# Mutating a nanobody against a Legionella isomerase

The target is a putative 5-carboxymethyl-2-hydroxymuconate Delta-isomerase from Legionella.

Target sequence: MPHLTLEYSSNIIEKDKLLSFFSECHAILATSLPANLASCKSRALCSDIFYIADGDSKHAFIHLDIKVMAGRSDETLQSTAHQLMELLNIYFEESMKKFQLQISIEISELGEFFLKSTR

Starting nanobody, numbered sequentially along the chain: QVQLQESGGGLVQAGGSLRLSCAASGRNSNPLVTGWFRQAPGKEREFVAAIRRGGALTKYVDSVKGRFTISRDNSKNTVYLEMNSLKPEDTAVYYCGATNTVIRLDASESKYDYWGQGTQVTVSS

Backbone model:
């Protein structure tokens, strides 16, 4: 049951490519974890108001947060994070060229009190 | 495990059009990258165009920009190459290649793991 949240500063260029990006993230997760493709859920959050470091307008950020079911090895999670980071670098290349873009990714496990509907 | 089958090749007069199809089947039949390459007699296989699974990112070799369009129908696991304004120089065997590895779209043919058998395109003057 992977949940993906892509948070980004409003000056990011590639907003028209986000659905394509999520589609590829889900494909990677389906193979790498592995995850059930039907259970992957993604959303994007635009930070219209943001402040980075000294506030210079050249700063931008992208943060991908991924929550997955427990039970994968550290090696599997590290390999998955590396593939997703490479995909981030590919998809946001124009923003990286225009801004001082900081890209980060975090994979964490869903907590012990995670509950889902089965209907 | 991906199996690729090209179709749509044939003989066409210069200035004409063809549509090539690359149908994917088998396990993991929805690859992350699909590309078209072509090989003329006595030449190395050259990159033509590529598309990512999401459909929003494409890349073309300069000699086909504006004339060729790559697209994807995810419901059929099929990638298309619309070839317009064909020239005799476009004569070649066209191959589709695919990978489930994250690669850039302009990657060399060595980065593609699966290949079709090819389809002949012949453009007469």
């Amino acid at each position: 049951m992977p949940h993906l949240t892509l948070e980004y500063s409003s000056n990011i260029i590639e907003k028209d490519k986000l659905l394509s990006f999520f589609s590829e993230c889900h494909a990677i997760l389906a193979t790498s974890l592995p995850a059930n493709l039907a259970s992957c859920k993604s959303r994007a959050l635009c930070s219209d108001i943001f402040y980075i470091a000294d506030g210079d307008s050249k700063h931008a950020f992208i943060h991908l947060d991924i929550k997955v079911m427990a039970g994968r090895s550290d090696e599997t999670l590290q390999s998955t994070a590396h593939q997703l980071m490479e995909l981030l670098n590919i998809y946001f290349e124009e923003s990286m060229k225009k801004f001082q873009l900081q890209i980060s990714i975090e994979i964490s496990e869903l907590g012990e009190f995670f509950l889902k509907s089965t209907r | 495990q991906v199996q690729l089958q090209e179709s749509g090749g044939g003989l066409v007069q210069a200035g004409g059009s063809l549509r090539l199809s690359c149908a994917a089947s088998g396990r993991n039949s929805n690859p992350l990258v699909t590309g078209w390459f072509r090989q003329a007699p006595g030449k190395e296989r050259e990159f033509v165009a590529a598309i990512r699974r999401g459909g929003a990112l494409t890349k073309y070799v300069d000699s086909v920009k504006g004339r060729f369009t790559i697209s994807r129908d995810n419901s059929k696991n099929t990638v298309y190459l619309e070839m317009n304004s064909l020239k005799p120089e476009d004569t070649a065997v066209y191959y589709c290649g695919a990978t489930n590895t994250v690669i850039r779209l302009d990657a060399s043919e060595s980065k593609y793991d699966y290949w079709g058998q090819g389809t002949q395109v012949t453009v007469s003057s």

All structures and binding outcomes here are predictions from modeled interfaces, not measurements.

## CDR2 and the helix around target Glu24

Design 1 introduces R53W+L57I, which is expected to enhance affinity. In the nanobody's CDR2, Arg53 rests against target Ala27 alone. Trp53 keeps that contact, adds packing against target Glu24 and forms a hydrogen bond with target Ser23. Tryptophan plausibly suits this spot because it combines a broad, flat ring with a hydrogen-bond donor.

Ile57 retains Leu57's contact with target Tyr91 but no longer reaches target Lys17. Elsewhere, nanobody Ala56 loses its backbone hydrogen bond to that lysine, and nanobody Leu32 settles against target Ile28. Neither mutation is tested alone, so the credit belongs to the pair. This design becomes the parent sequence, on which further mutations are made.

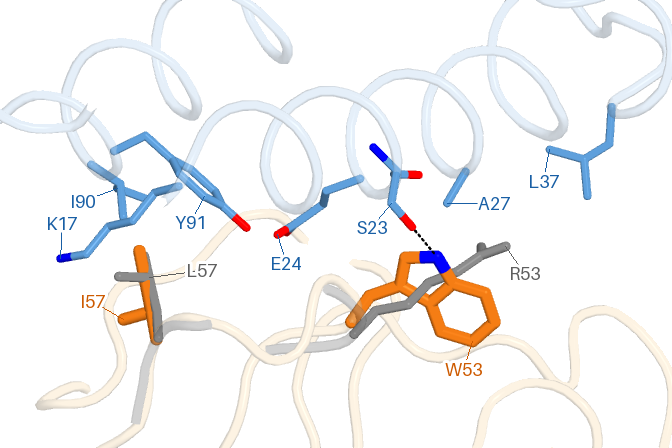
R53W+L57I near target Ser23, Glu24, Ala27 and Tyr91, with old side chains gray, new ones orange and target residues blue. Throughout, dashed lines are the polar contacts of just the one model drawn; some don't hold up in repeat predictions, and the text doesn't count them.

## CDR3 and the margins of the interface

Design 2 carries T101I+D113A, and the predicted effect is strongly negative. Neither Thr101 nor Asp113, both in CDR3, has a steady contact with the target, yet the variant cannot be placed on it with confidence. No lost contact accounts for this, and the parent sequence stays.

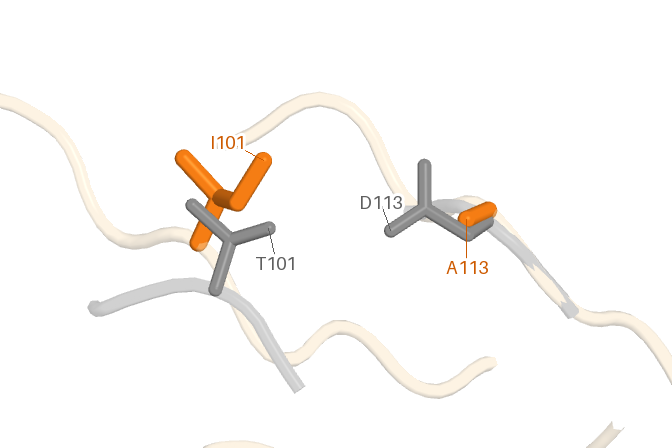
T101I+D113A laid onto the parent's pose, with no target residue close enough to draw.

Design 3 makes T101I alone, which is expected to reduce affinity sharply. Again no reliable binding pose emerges, so this mutation could account for the previous result by itself. Threonine and isoleucine are both branched, but only threonine has a hydroxyl group, which may help hold CDR3 in shape. Thr101 is retained.

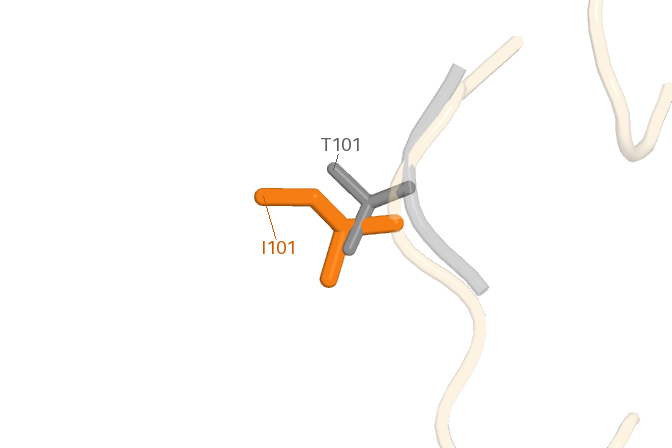
T101I laid onto the parent's pose, with no target residue within drawing range.

In design 4, I103A has a positive predicted effect. Ile103 in CDR3 only grazes target Ile90, and Ala103 does the same, so the contacts do not explain the gain. One possibility is that a large hydrophobic side chain contributes little here and a smaller one lets its neighbors settle. I103A joins the parent sequence.

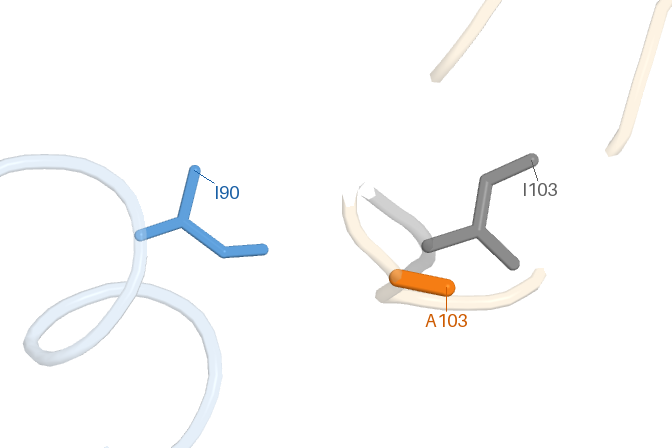
I103A beside target Ile90.

Design 5 combines P31L+D113A and is expected to enhance affinity. Neither position 31 in CDR1 nor position 113 in CDR3 steadily touches the target, before or after mutation, although nanobody Ala56 now packs against target Lys17. Replacing proline frees the backbone and replacing aspartate removes a charge, so either could adjust the loops indirectly. Both enter the parent sequence. D113A, also present in design 2, is evidently tolerated in this setting.

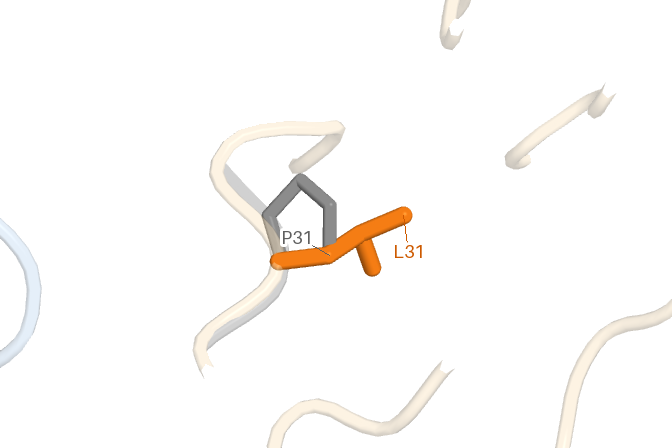
P31L, with no target residue near enough to be shown.

## The surface around target Ile90 and Tyr91

For design 6, I57A+V102W, the predicted effect is strongly negative. In the parent sequence, Ile57 leans on target Tyr91, while Val102 in CDR3 nestles among target Ile28, Gln83, Glu86 and Leu87. The variant has no dependable pose. Alanine may be too short to reach the tyrosine, or tryptophan too large for the space valine fills. Neither is kept.

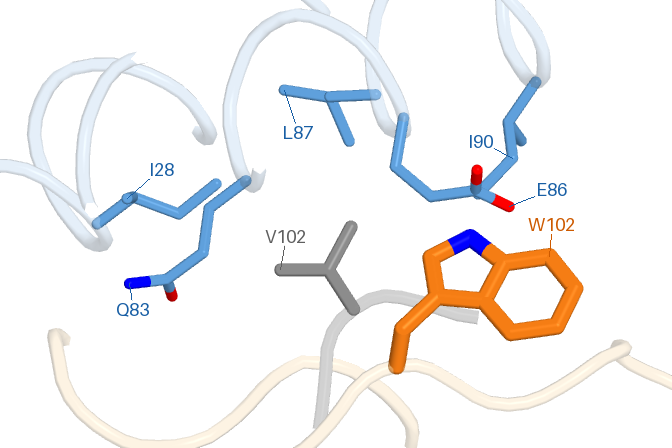
V102W laid onto the parent's pose, among target Ile28, Gln83, Glu86 and Leu87.

Design 7, G55P+I57L, is expected to reduce affinity greatly. Gly55 in CDR2 has no steady target contact and Ile57 packs against target Tyr91, but with both replaced the modeled complex is uncertain. Leucine at position 57 reaches that tyrosine in the starting nanobody, which makes proline the likelier problem, since its ring restricts a backbone that glycine leaves flexible. The parent sequence is unchanged.

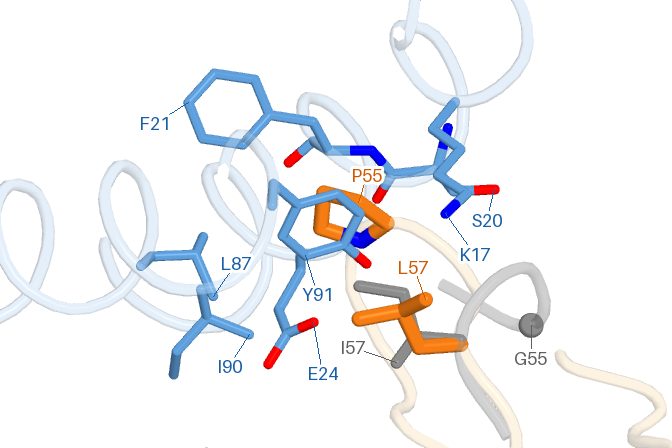
G55P+I57L laid onto the parent's pose, near target Lys17, Ser20 and Tyr91.

With G54Q+R104Y, design 8 has a large negative predicted effect. In the parent sequence, the backbone of Gly54 in CDR2 hydrogen-bonds to target Ser20. Arg104 in CDR3 forms a salt bridge with target Glu93, a hydrogen bond to the backbone of target Asn89 and a packing contact with target Ile90. Tyrosine cannot supply that positive charge, and glutamine may crowd the serine. No convincing pose remains to tell these explanations apart, and both mutations are dropped.

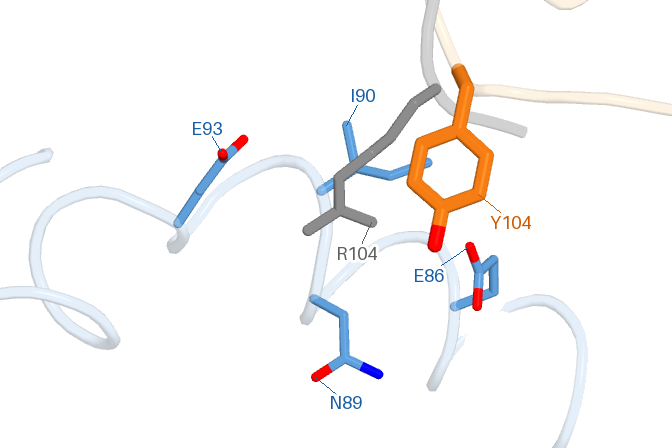
R104Y laid onto the parent's pose, near target Asn89, Ile90 and Glu93.

## Contacts at target Ile28, Glu93 and Ser20

Design 9 tests L32N+R104K, which is expected to reduce affinity. Leu32 in CDR1 packs against target Glu24 and Ile28, whereas the polar Asn32 only brushes them. Lys104 preserves the salt bridge to target Glu93 but loses arginine's contacts with target Asn89 and Ile90, which suggests that charge is only part of arginine's role. Nanobody Asn30 gains a contact with target Ala27, apparently too little to compensate. The parent sequence stands.

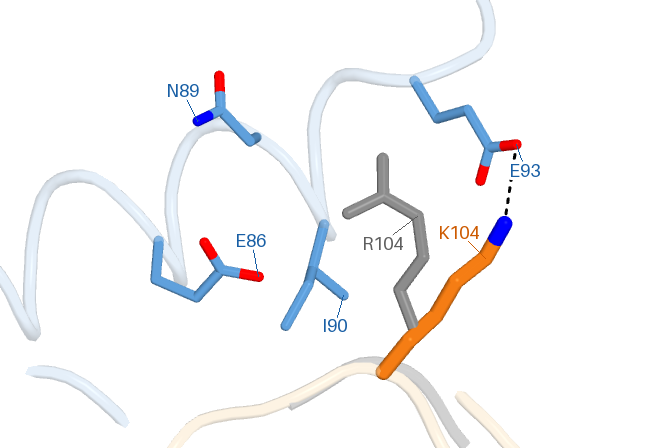
R104K near target Glu86, Asn89, Ile90 and Glu93.

Design 10 contains only G54A, and its predicted effect is strongly negative. Adding one methyl group where nanobody Gly54 hydrogen-bonds to target Ser20 leaves no trustworthy pose. Glycine may allow a close approach to the helix, or a backbone turn that other residues adopt less easily. It stays in the parent sequence.

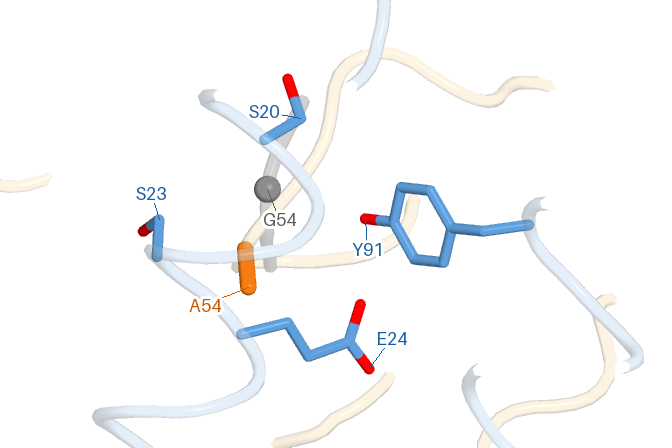
G54A laid onto the parent's pose, near target Ser20, Ser23 and Glu24.

The mutations L32Q+A103V in design 11 are expected to reduce affinity. Gln32 still packs against target Ile28 but gives up Leu32's contact with target Glu24, and nanobody Ala56 loses touch with target Lys17. Val103, like alanine, only skims target Ile90. The result fits a preference for leucine at 32 or a small residue at 103, without isolating either. The pair is set aside.

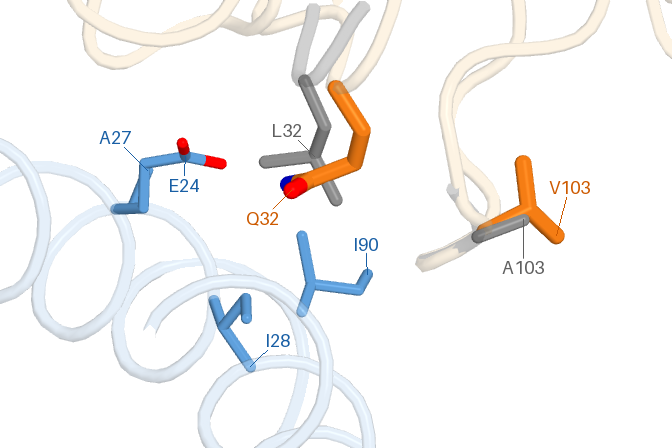
L32Q+A103V near target Glu24, Ile28 and Ile90.

Design 12 pairs G54A+Y112F, and the predicted effect is negative. This time a pose is obtained, in which Ala54 packs against target Ser20 in place of glycine's backbone hydrogen bond. Nanobody Arg52 also loses its packing on target Glu24, Ala56 its contact with target Lys17, and Arg104 its hydrogen bond to target Asn89. Alanine can therefore fit, but seemingly loosens the wider interface. Position 112 in CDR3 has no steady target contact with either ring, so the contacts do not show why this design fares less badly than G54A alone. Neither mutation is adopted.

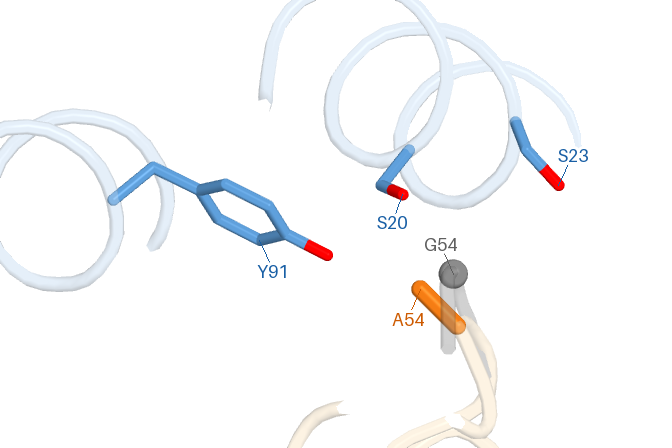
G54A near target Ser20, Ser23 and Tyr91.

## CDR2 and its partner loops across both helices

Design 13 makes R52P+V102I, with a strongly negative predicted effect. In the parent sequence, Arg52 in CDR2 forms a salt bridge with target Glu24 and packs against both it and target Ile90. Proline removes the charge and constrains the backbone, while isoleucine adds bulk where Val102 meets target Ile28 and Leu87. The variant yields no reliable pose, and either change could be responsible. Both are discarded.

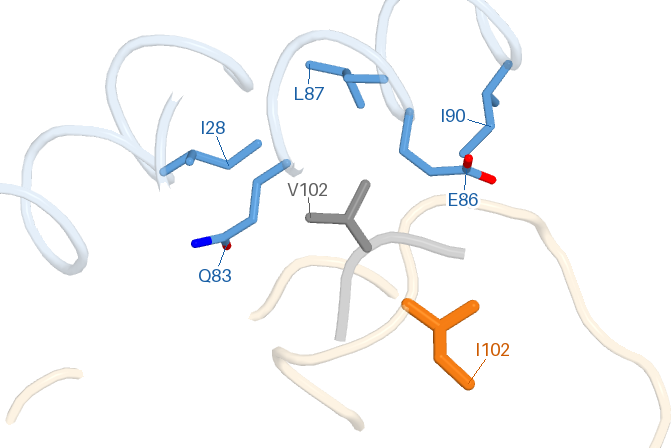
V102I laid onto the parent's pose, among target Ile28, Gln83, Glu86 and Leu87.

R52N+G54K, in design 14, is expected to reduce affinity substantially. Asparagine is too short and lacks the charge to reproduce Arg52's salt bridge with target Glu24, and lysine puts a long side chain where Gly54 approaches target Ser20. With no credible pose, these remain inferences. The parent sequence is retained.

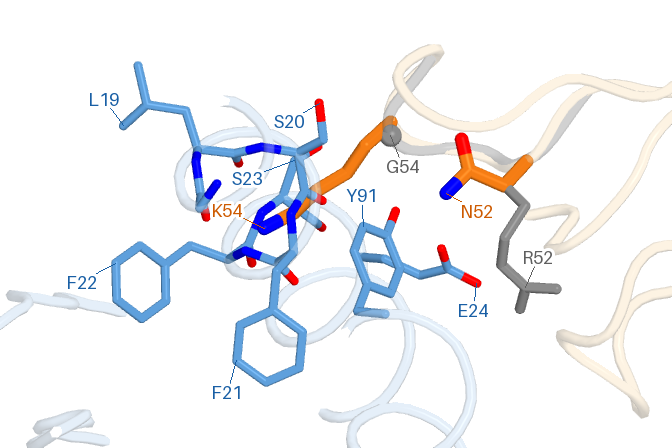
R52N+G54K laid onto the parent's pose, near target Ser20, Glu24 and Tyr91.

Design 15 brings in G55Y+A103T, and the predicted effect is strongly negative. Gly55 has no steady target contact and Ala103 scarcely meets target Ile90, so the existing contacts do not explain why the pose becomes uncertain. As in design 7, the CDR2 turn may depend on glycine, though threonine could also contribute. Neither is carried forward.

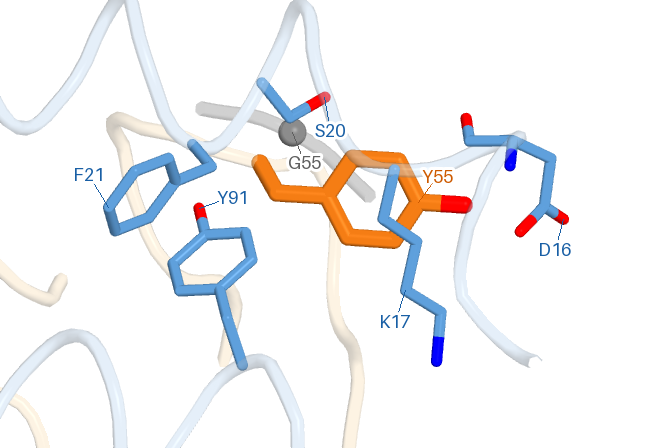
G55Y laid onto the parent's pose, near target Lys17, Ser20 and Tyr91.

In design 16, L32F+V102K is expected to reduce affinity sharply. Nanobody Leu32 and Val102 both pack against target Ile28, and the variant finds no well-defined pose. Phenylalanine may be too bulky, while lysine would bring a charge toward target Ile28 and Leu87, a cost that nearby target Glu86 may not offset. The parent sequence keeps leucine and valine.

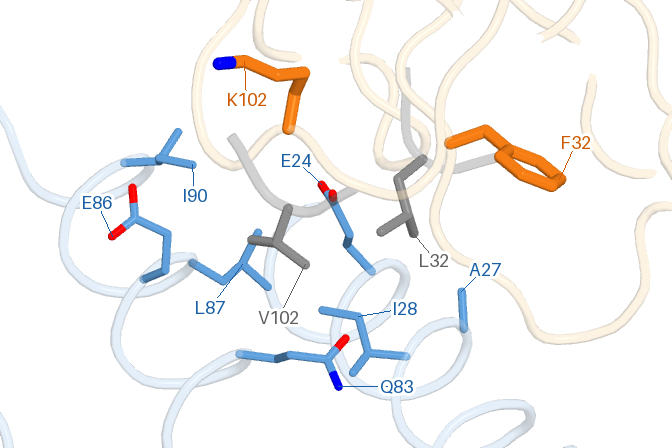
L32F+V102K laid onto the parent's pose, near target Glu24, Ile28, Glu86 and Leu87.

Design 17 joins G54A+I57L, for a large negative predicted effect. The mutations alter the residues facing target Ser20 and Tyr91, and the complex cannot be modeled confidently. G54A alone has a similar outcome, so there is no need to blame leucine. The parent sequence remains as it is.

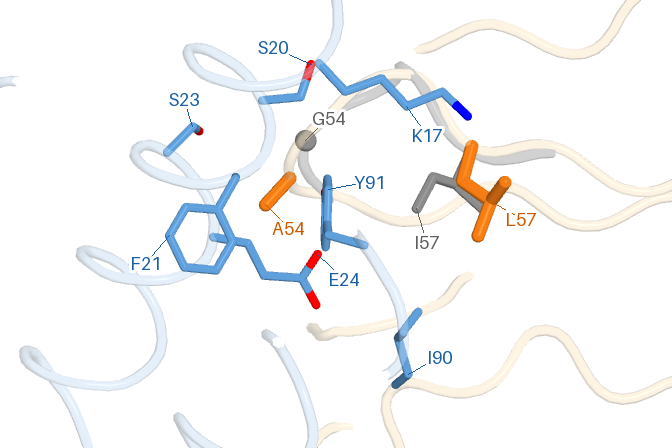
G54A+I57L laid onto the parent's pose, near target Lys17, Ser20 and Tyr91.

## The complete interface

The best sequence overall is design 5, which carries P31L+R53W+L57I+I103A+D113A. Its predicted binding is far better than that of the starting nanobody, and its modeled interface is moderately confident.

Final sequence: QVQLQESGGGLVQAGGSLRLSCAASGRNSNLLVTGWFRQAPGKEREFVAAIRWGGAITKYVDSVKGRFTISRDNSKNTVYLEMNSLKPEDTAVYYCGATNTVARLDASESKYAYWGQGTQVTVSS

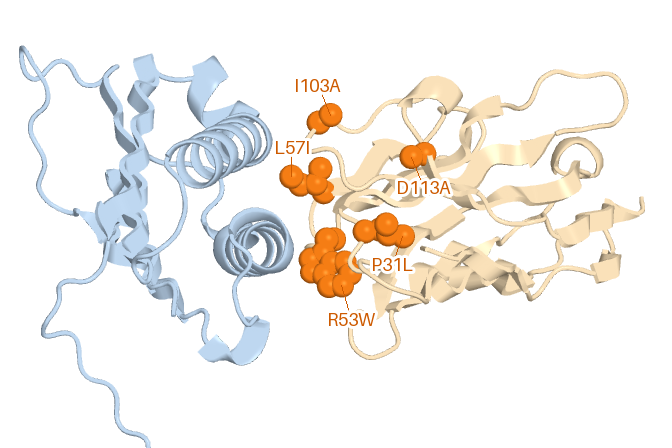
The final complex, with the target pale blue, the nanobody pale orange and the mutated side chains as orange spheres.

Along the target helix from Lys17 to Ile28, the predictions favor a positive charge opposite Glu24, supplied by nanobody Arg52, and a glycine at 54 whose backbone can bond to target Ser20. They also favor Trp53 against target Ser23, Glu24 and Ala27, together with Ile57 against target Tyr91. Nanobody Ala56 adds a contact with target Lys17.

Around target Ile28 and Leu87, the favored side chains are hydrophobic and modest in size, namely Leu32 and Val102. Position 104 appears to need arginine, which reaches target Asn89, Ile90 and Glu93 at once, and alanine is preferred to isoleucine beside it at 103.

The predictions argue most directly against replacing Gly54 or putting isoleucine at 101, even though Thr101 makes no steady target contact. On the weaker evidence of paired mutations, they also disfavor replacing Arg52, Gly55 or Arg104, enlarging Val102, and placing polar or bulky residues at 32.